# Side-chain swaps in a minibinder against MsrB

The target was peptide methionine sulfoxide reductase MsrB.

Target sequence: MNNDSVEELNQANDDESVHDQAMTEAEWRKELDPEQYHVLRERGTERAFTGKYWDLKDAGTYRCAACGEPLFSSETKYDSGSGWPSFYQPANTHSVKELADHSHGMIRTEVTCAKCDSHLGHVFPDGPPETGLRYCVNSASLDFEKQEEVDAE

Starting binder sequence: NNESAEEAYERAVRQLEELKEEILPSLSPEQQEELREMVEVMKELLRKKKTAEDVRRLARSMLRYLRRYRENPGPGP

The predicted pose of the binder on its target:
């Protein structure tokens, strides 16, 4: 049965299919390594210049490390002059959610995976001309799928 | 620019150390330890670069990050 239709149709009686689809934090802790869990589920931040992807230039797709949803394409990745991977737009319009974040005495816009709500990072209005936006994301939130074959040229 | 990779490295290290020392007094002890560790990682990464251009590019990114850290020492992304 399609879970999307169950969620939309049955709000009066909480159905077990919605509950069964939602992973618990205990399940996430089991599936993710400790750094991934801290960043994705506890809204942690990896240290600048220490992640796997801040200087990666290979072609491919950056997926959510928690749920596998495609989030960013290497085609929108650029060198922002920071120690984190930066993208000027998501892979699809619905790949991420943007939420107000007032933590740490700052006003920022948090970016989360639209499918599993895992923390990815923040978006800033200081990006390159393509969109004016900089999606600044933790490498620990991402799982890179390299494009192994050069497309026909 | 005719700077050698070693000259670029030495200049970048001086700039990182100077900025670190400028920031440290305003930080908590925990943040001071974090900053010291971060600068040491930065120096290791710079040492691995092969050309002056690569050193200069990476050093600019690192210095930009530290200047933002000075303003807002909270988390990055």
């Amino acid at each position: 049965m399609n879970n999307d239709s169950v969620e939309e149709l049955n709000q009066a009686n909480d159905d077990e299919s919605v509950h069964d689809q939602a992973m618990t934090e205990a399940e996430w802790r089991k599936e993710l390594d400790p750094e991934q869990y801290h960043v994705l589920r506890e809204r942690g931040t990896e240290r600048a210049f220490t992640g796997k992807y801040w200087d990666l230039k290979d072609a491919g797709t950056y997926r959510c490390a928690a749920c596998g949803e495609p989030l960013f394409s290497s085609e929108t990745k650029y060198d922002s002059g920071s120690g984190w991977p930066s993208f000027y737009q998501p892979a699809n319009t619905h790949s991420v959610k943007e939420l107000a974040d007032h933590s740490h005495g700052m006003i920022r816009t948090e970016v989360t995976c639209a499918k599993c709500d895992s923390h990815l990072g923040h978006v800033f209005p200081d990006g390159p001309p393509e969109t004016g936006l900089r999606y600044c994301v933790n490498s620990a939130s991402l799982d890179f799928e390299k494009q192994e074959e050069v497309d026909a040229e | 620019n005719n700077e050698s990779a070693e000259e670029a490295y030495e200049r970048a290290v001086r700039q990182l150390e100077e900025l670190k020392e400028e920031i440290l007094p305003s930080l908590s002890p925990e943040q001071q330890e974090e900053l010291r560790e971060m600068v040491e990682v930065m120096k290791e990464l710079l040492r691995k670069k092969k050309t002056a251009e690569d050193v200069r590019r990476l050093a600019r990114s690192m210095l930009r990050y530290l200047r933002r850290y000075r303003e807002n020492p909270g988390p990055g992304p």

Every structure here was predicted, and every effect on binding was computed from those models rather than measured.

## Trial 1: Binder Leu45 and Tyr65

The first trial put tyrosine in place of Leu45 on helix 2 and glutamate in place of Tyr65 on helix 3. The starting design, which served as the template, could not be placed reliably on the target, so neither old residue had assignable contacts. The pair was predicted to be about affinity-neutral, and the template stayed.

Tyr45 lay against the target's Trp54 and Asp55 and hydrogen-bonded to its Asp79, while Glu65 met target Ser82. Plausible as these contacts looked, they brought no clear gain.

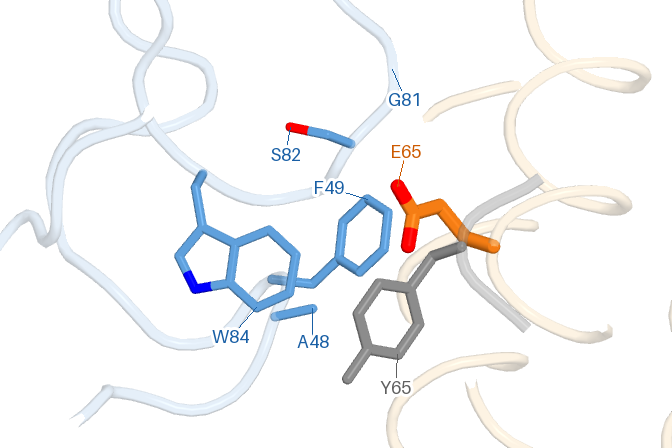
Glutamate in place of Tyr65, with the old side chain gray, the new one orange, and target residues including Phe49, Ser82 and Trp84 blue. In every panel, a dashed line is a polar contact in that particular model; some don't hold up in repeat predictions, and the text doesn't count them.

## Trial 2: Binder Tyr65 and Pro77

Next came arginine in place of Tyr65 and aspartate in place of Pro77, the last residue of the binder's tail. Neither had defined partners in the template. Following these swaps, the target was predicted to be bound less well. The variant also lacked a dependable pose, so no contact could explain the drop.

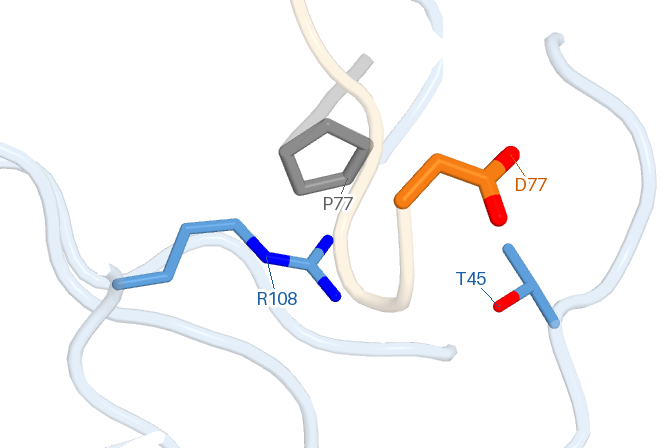
Aspartate in place of Pro77 with target Thr45 and Arg108, the old binder superposed on the new pose.

## Trial 3: Binder Thr51 and Ser61

Serine went in place of Thr51, in the loop before helix 3, and methionine in place of Ser61, on that helix. Again the old residues had no known contacts. These swaps left predicted affinity about where it was. The binder's placement remained uncertain, and neither swap was kept.

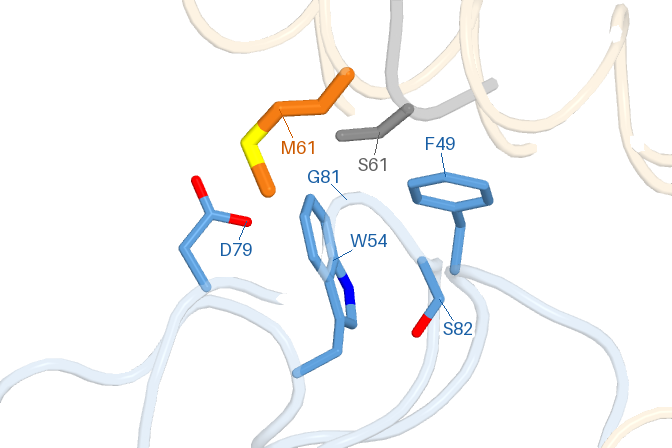
Methionine in place of Ser61, with target Phe49, Trp54, Asp79, Gly81 and Ser82.

## Trial 4: Binder Val41 and Gly74

This trial put methionine in place of Val41 on helix 2 and tyrosine in place of Gly74 in the tail, both still without defined partners. The pair came out as affinity-enhancing in the prediction and gave the new template.

The binder now took a definite position, with Met41 against the target's Phe49 and Thr50, and Tyr74 against its His104. The larger side chains may have anchored helix and tail at separate sites, though their contributions could not be separated.

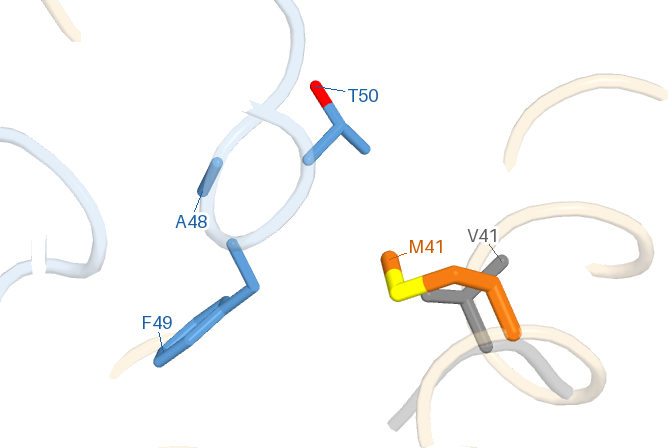
Methionine in place of Val41, with target Ala48, Phe49 and Thr50.

## Trial 5: Binder Met42 and Tyr65

Tyrosine in place of Met42, on helix 2, came with leucine in place of Tyr65. Both old residues touched target Phe49, and Tyr65 also reached target Ala48 and Trp84. With these swaps, the target was expected to be bound more weakly than by the template.

No reliable pose survived. Crowding at position 42 or loss of the ring at 65 could each have spoiled the fit around Phe49.

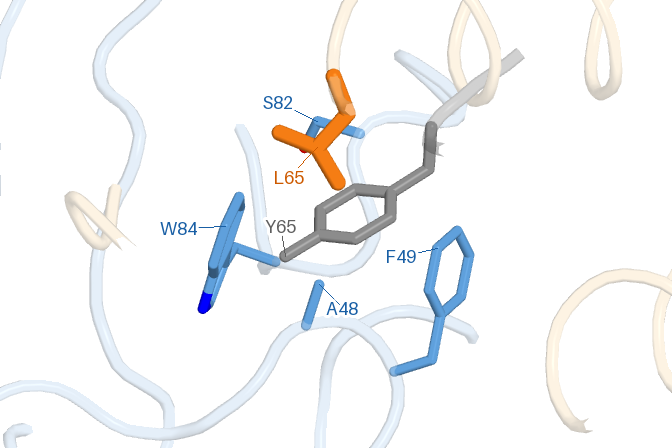
Leucine in place of Tyr65, with target Ala48, Phe49, Ser82 and Trp84.

## Trial 6: Binder Met41

Leucine went in place of Met41, which rested on the target's Phe49 and Thr50. The swap left modelled affinity essentially unchanged, and methionine stayed.

Leu41 kept the contact with Thr50 but not with Phe49, suggesting that methionine's packing against that residue was worth little.

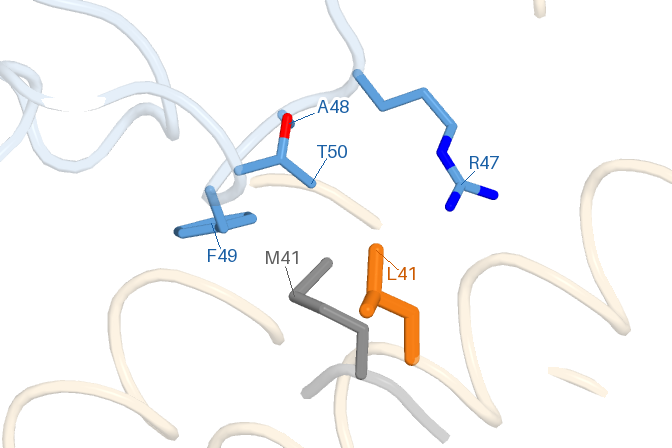
Leucine in place of Met41, with target Arg47, Ala48, Phe49 and Thr50.

## Trial 7: Binder Met62

On helix 3, tyrosine went in place of Met62, another neighbour of target Phe49. The prediction marked this swap as affinity-reducing.

The binder no longer docked convincingly. Methionine can bend around an aromatic ring, and a rigid, bulkier tyrosine probably could not fit the same space.

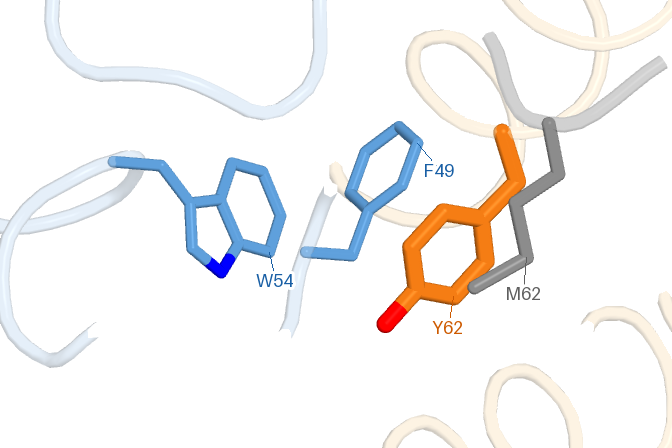
Tyrosine in place of Met62, with target Phe49 and Trp54.

## Trial 8: Binder Tyr65

Arginine in place of Tyr65 was now tried alone, removing the ring that lay against the target's Ala48, Phe49 and Trp84. Following the swap, predicted binding was worse than the template's.

The pose became uncertain. That patch of the target is largely nonpolar, and it likely offered little compensation for burying a charge.

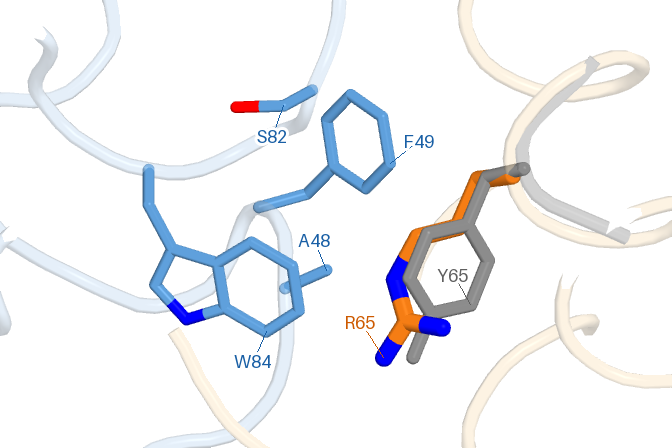
Arginine in place of Tyr65 with target Ala48, Phe49 and Trp84, the variant superposed on the earlier design's pose.

## Trial 9: Binder Glu37 and Pro77

Glutamine went in place of Glu37 on helix 2, and valine in place of Pro77. Glu37 formed a salt bridge with target Arg47. Pro77 nestled among the target's Thr45, Trp84, Cys136, Val137 and Asn138, with a backbone hydrogen bond to its His122. Together the swaps weakened predicted affinity.

The variant could not be placed with confidence. Losing either the charge pair or proline's compact ring might have been responsible.

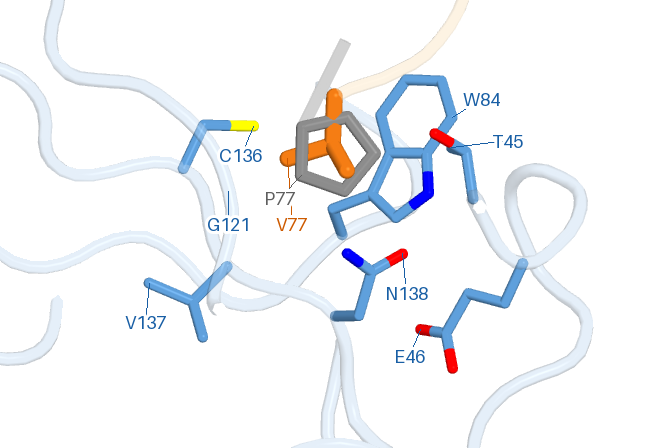
Valine in place of Pro77, with target residues including Thr45, Trp84, Cys136 and Asn138.

## Trial 10: Binder Met41

Histidine went in place of Met41, which still leaned on target Phe49 and Thr50. This swap was computed to be affinity-enhancing and was carried into the template.

His41 stayed against Thr50 and made a hydrogen bond to the backbone of Phe49. Neither methionine nor leucine offered such a bond, so satisfying the target's main chain was the likely source of the gain.

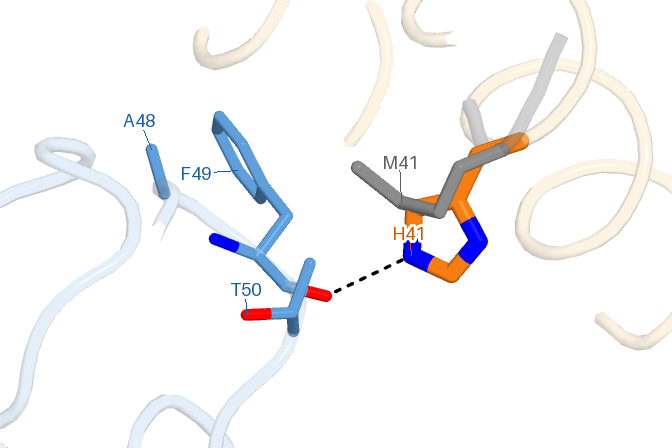
Histidine in place of Met41, with target Ala48, Phe49 and Thr50.

## Trial 11: Binder Leu45 and Lys49

Lysine in place of Leu45 was paired with leucine in place of Lys49, in the loop after helix 2. Leu45 touched target Trp54, while Lys49 had no consistent partner. After these swaps, the target was predicted to be bound far less well.

Lys45 formed a salt bridge with target Asp79, and the binder shifted. Its Met38, Leu58 and Ser61 picked up target Phe49, Asp79 and Ser80, respectively. However, Phe49 lost its hydrogen bond from binder His41 and its packing with binder Met42 and Leu58. The new charge pair seemed a poor trade for that arrangement.

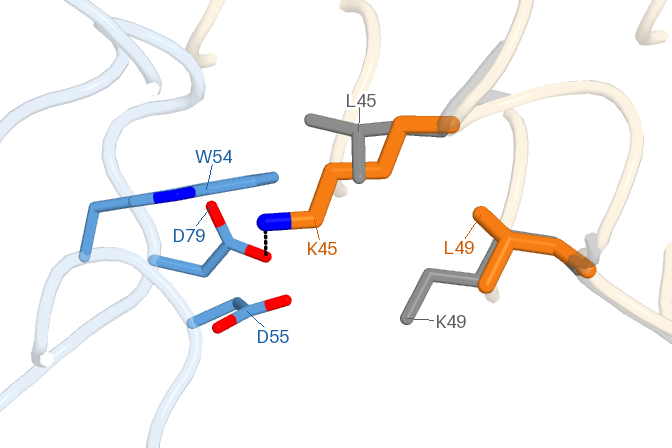
Lysine in place of Leu45 and leucine in place of Lys49 with target Trp54, Asp55 and Asp79, the old binder superposed on the new pose.

## Trial 12: Binder Arg36 and Tyr65

Lysine went in place of Arg36, a helix 2 residue with no lasting target contact, and methionine in place of Tyr65, which covered target Ala48, Phe49 and Trp84. The pair lowered modelled affinity.

Met65 reached the same residues, but binder Ser61 came away from target Gly81. I suspect a flexible chain filled the patch less well than a flat ring, although the swap at 36 could not be excluded.

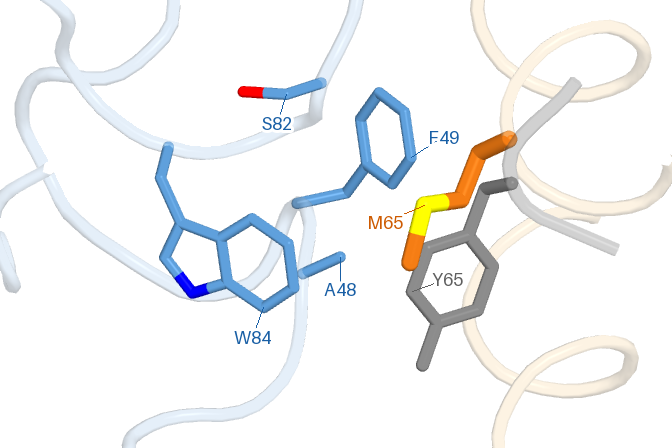
Methionine in place of Tyr65, with target Ala48, Phe49, Ser82 and Trp84.

## Trial 13: Binder Ser61 and Tyr65

Methionine in place of Tyr65 returned at the same patch, now with valine in place of Ser61, which sat against target Phe49 and Gly81. This combination was predicted to be strongly affinity-reducing.

No trustworthy pose remained. The fall was steeper than in trial 12, which pointed to valine: its branched side chain may have been too wide so near the target's backbone.

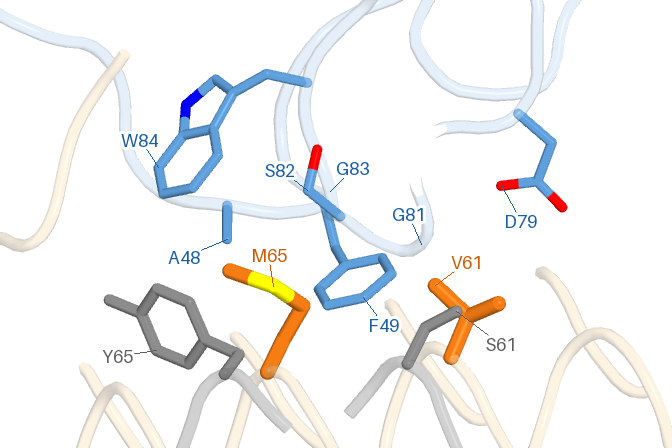
Methionine in place of Tyr65 and valine in place of Ser61, with target residues including Phe49, Gly81 and Trp84.

## Trial 14: Binder Arg57 and Tyr74

Histidine went in place of Arg57 on helix 3, and methionine in place of Tyr74. Arg57 only grazed target Asp55, whereas Tyr74 lay on target His104. Following the swaps, expected binding fell far below the template's.

The pose moved, bringing Met74 onto target Arg134. Binder Arg64 gained a salt bridge with target Asp79, and binder Pro75 met target Phe124. Meanwhile, binder Ser61 left target Gly81, and Pro77 lost its hydrogen bond to target His122. Tyr74 may have held the tail in register, but neither swap was tested alone.

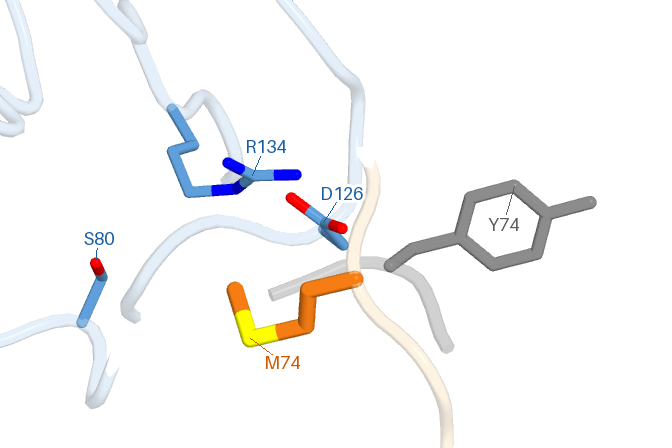
Methionine in place of Tyr74 with target Ser80, Asp126 and Arg134, the old binder superposed on the new pose.

## Trial 15: Binder Tyr65 and Gly76

Phenylalanine in place of Tyr65 came with threonine in place of Gly76. Tyr65 covered target Ala48, Phe49 and Trp84, while Gly76, in the tail, merely brushed target Thr45, Trp84 and Arg108. The pair improved predicted affinity, and both swaps entered the template.

Phe65 kept tyrosine's partners, so the hydroxyl appeared dispensable. Thr76 settled against Thr45 and hydrogen-bonded to Arg108. Those added contacts offered a plausible explanation, though either swap could have contributed.

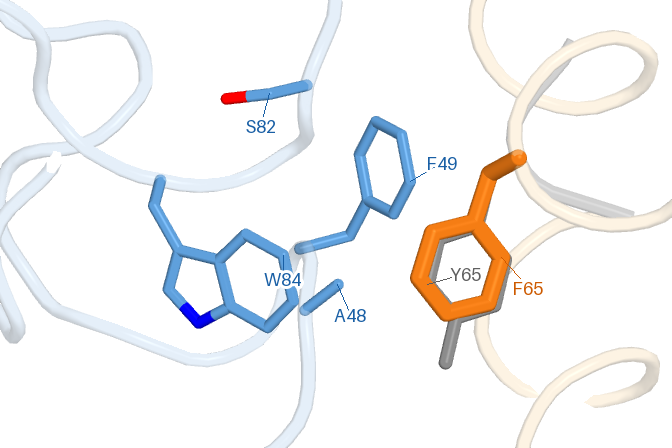
Phenylalanine in place of Tyr65, with target Ala48, Phe49, Ser82 and Trp84.

## Trial 16: Binder Thr76 and Pro77

Glutamine went in place of Thr76, which engaged target Thr45 and Arg108, and histidine in place of Pro77, which touched target Trp84, Cys136, Val137 and Asn138 and bonded to His122. In the prediction, the pair was sharply affinity-reducing.

Gln76 lay on target Met106 instead, and His77 retained only Trp84 and Cys136. Both hydrogen bonds were gone, suggesting that the larger residues could not seat the tail properly.

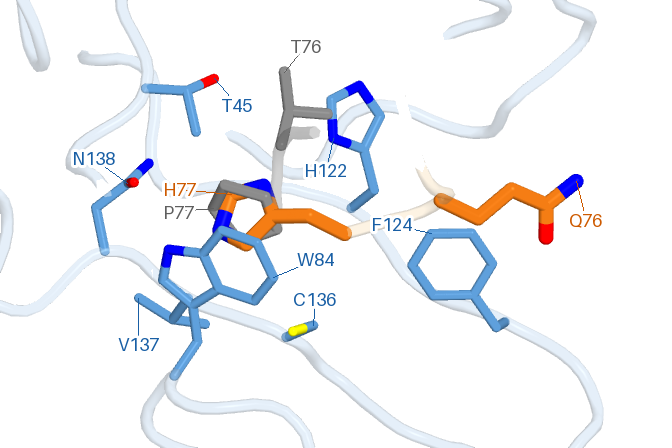
Histidine in place of Pro77 and glutamine in place of Thr76, with target residues including Thr45, Trp84, His122 and Cys136.

## Trial 17: Binder Pro75

Arginine went in place of Pro75, a tail residue in only glancing contact with target Thr45 and Trp84. With this swap, the target was predicted to be bound much more weakly.

Arg75 lay on the target's Phe124 and paired with its Asp126, but also approached its positively charged Arg134. Binder Tyr74 and Thr76 gained backbone hydrogen bonds to target Arg108, and Thr76 reached Trp84. Against that, binder Leu45 left target Trp54, and Pro77 lost its bond to target His122. Charge repulsion and the loss of proline's rigidity probably outweighed the new contacts.

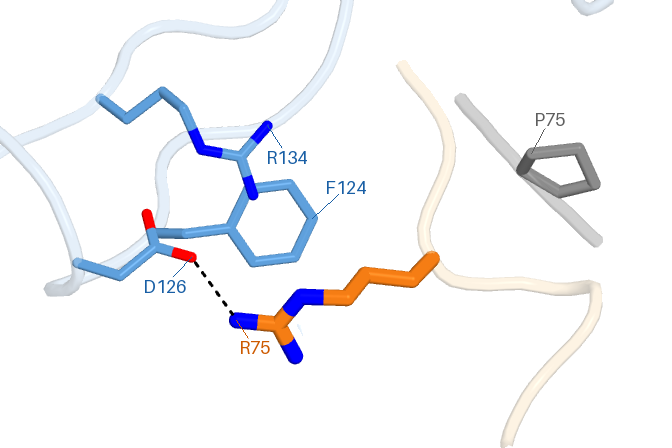
Arginine in place of Pro75 with target Phe124, Asp126 and Arg134, the old binder superposed on the new pose.

## Trial 18: Binder Glu37 and Leu45

Aspartate went in place of Glu37, the salt-bridge partner of target Arg47, and methionine in place of Leu45, which in this template touched target Phe49 and Trp54. The swaps greatly weakened computed affinity.

Met45 kept both partners, but Asp37 scarcely reached Arg47. Binder Lys49 gained a salt bridge with target Asp55, while binder Met38, His41 and Thr76 lost their packing against target Arg47, Phe49 and Thr45, respectively. Aspartate was probably too short, although methionine may have shared the blame.

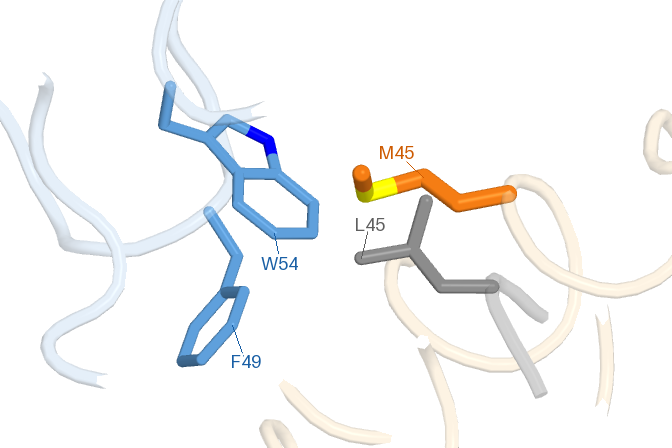
Methionine in place of Leu45, with target Phe49 and Trp54.

## The final design

The best design was the template from trial 15, carrying His41, Phe65, Tyr74 and Thr76. It was predicted to bind far better than the start, with a confidently modelled interface.

Final binder sequence: NNESAEEAYERAVRQLEELKEEILPSLSPEQQEELREMVEHMKELLRKKKTAEDVRRLARSMLRFLRRYRENPYPTP

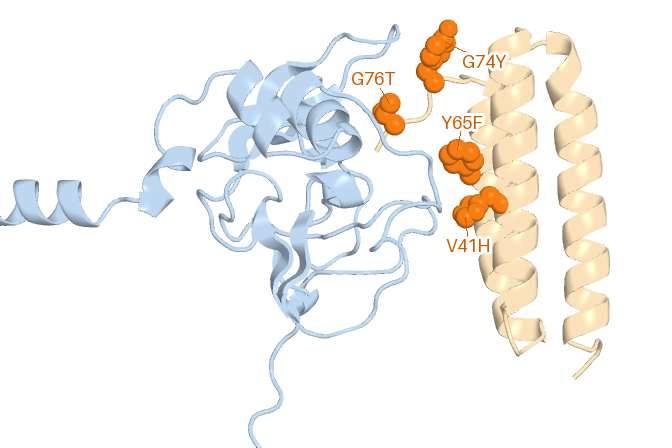
The whole final complex, with the target pale blue, the binder pale orange, and side chains that differ from the start as orange spheres.

## What MsrB wants from a binder

The predictions favored enclosing target Phe49 with two helices, using the binder's nonpolar Met42, Leu45, Leu58 and Met62, with both leucines also covering target Trp54. They preferred an aromatic ring at binder position 65, against target Ala48, Phe49 and Trp84, and apparently a small residue at 61, beside target Gly81. For polar contacts, they favored histidine at 41, bonded to the target's backbone, and a glutamate at 37 long enough to reach target Arg47.

In the tail, the favored arrangement had Tyr74 on target His104, proline at 75, Thr76 bonded to target Arg108, and Pro77 tucked against target Trp84 and Cys136 with its backbone bonded to His122.

The clearest things to avoid, each tested alone, were tyrosine at 62 and arginine at 65 or 75. Paired swaps also argued against lysine at 45, valine at 61, methionine at 74, a shortened or neutral side chain at 37, and larger residues at the tail's tip. In these models, a new salt bridge did not pay when it came at the cost of established packing and hydrogen bonds.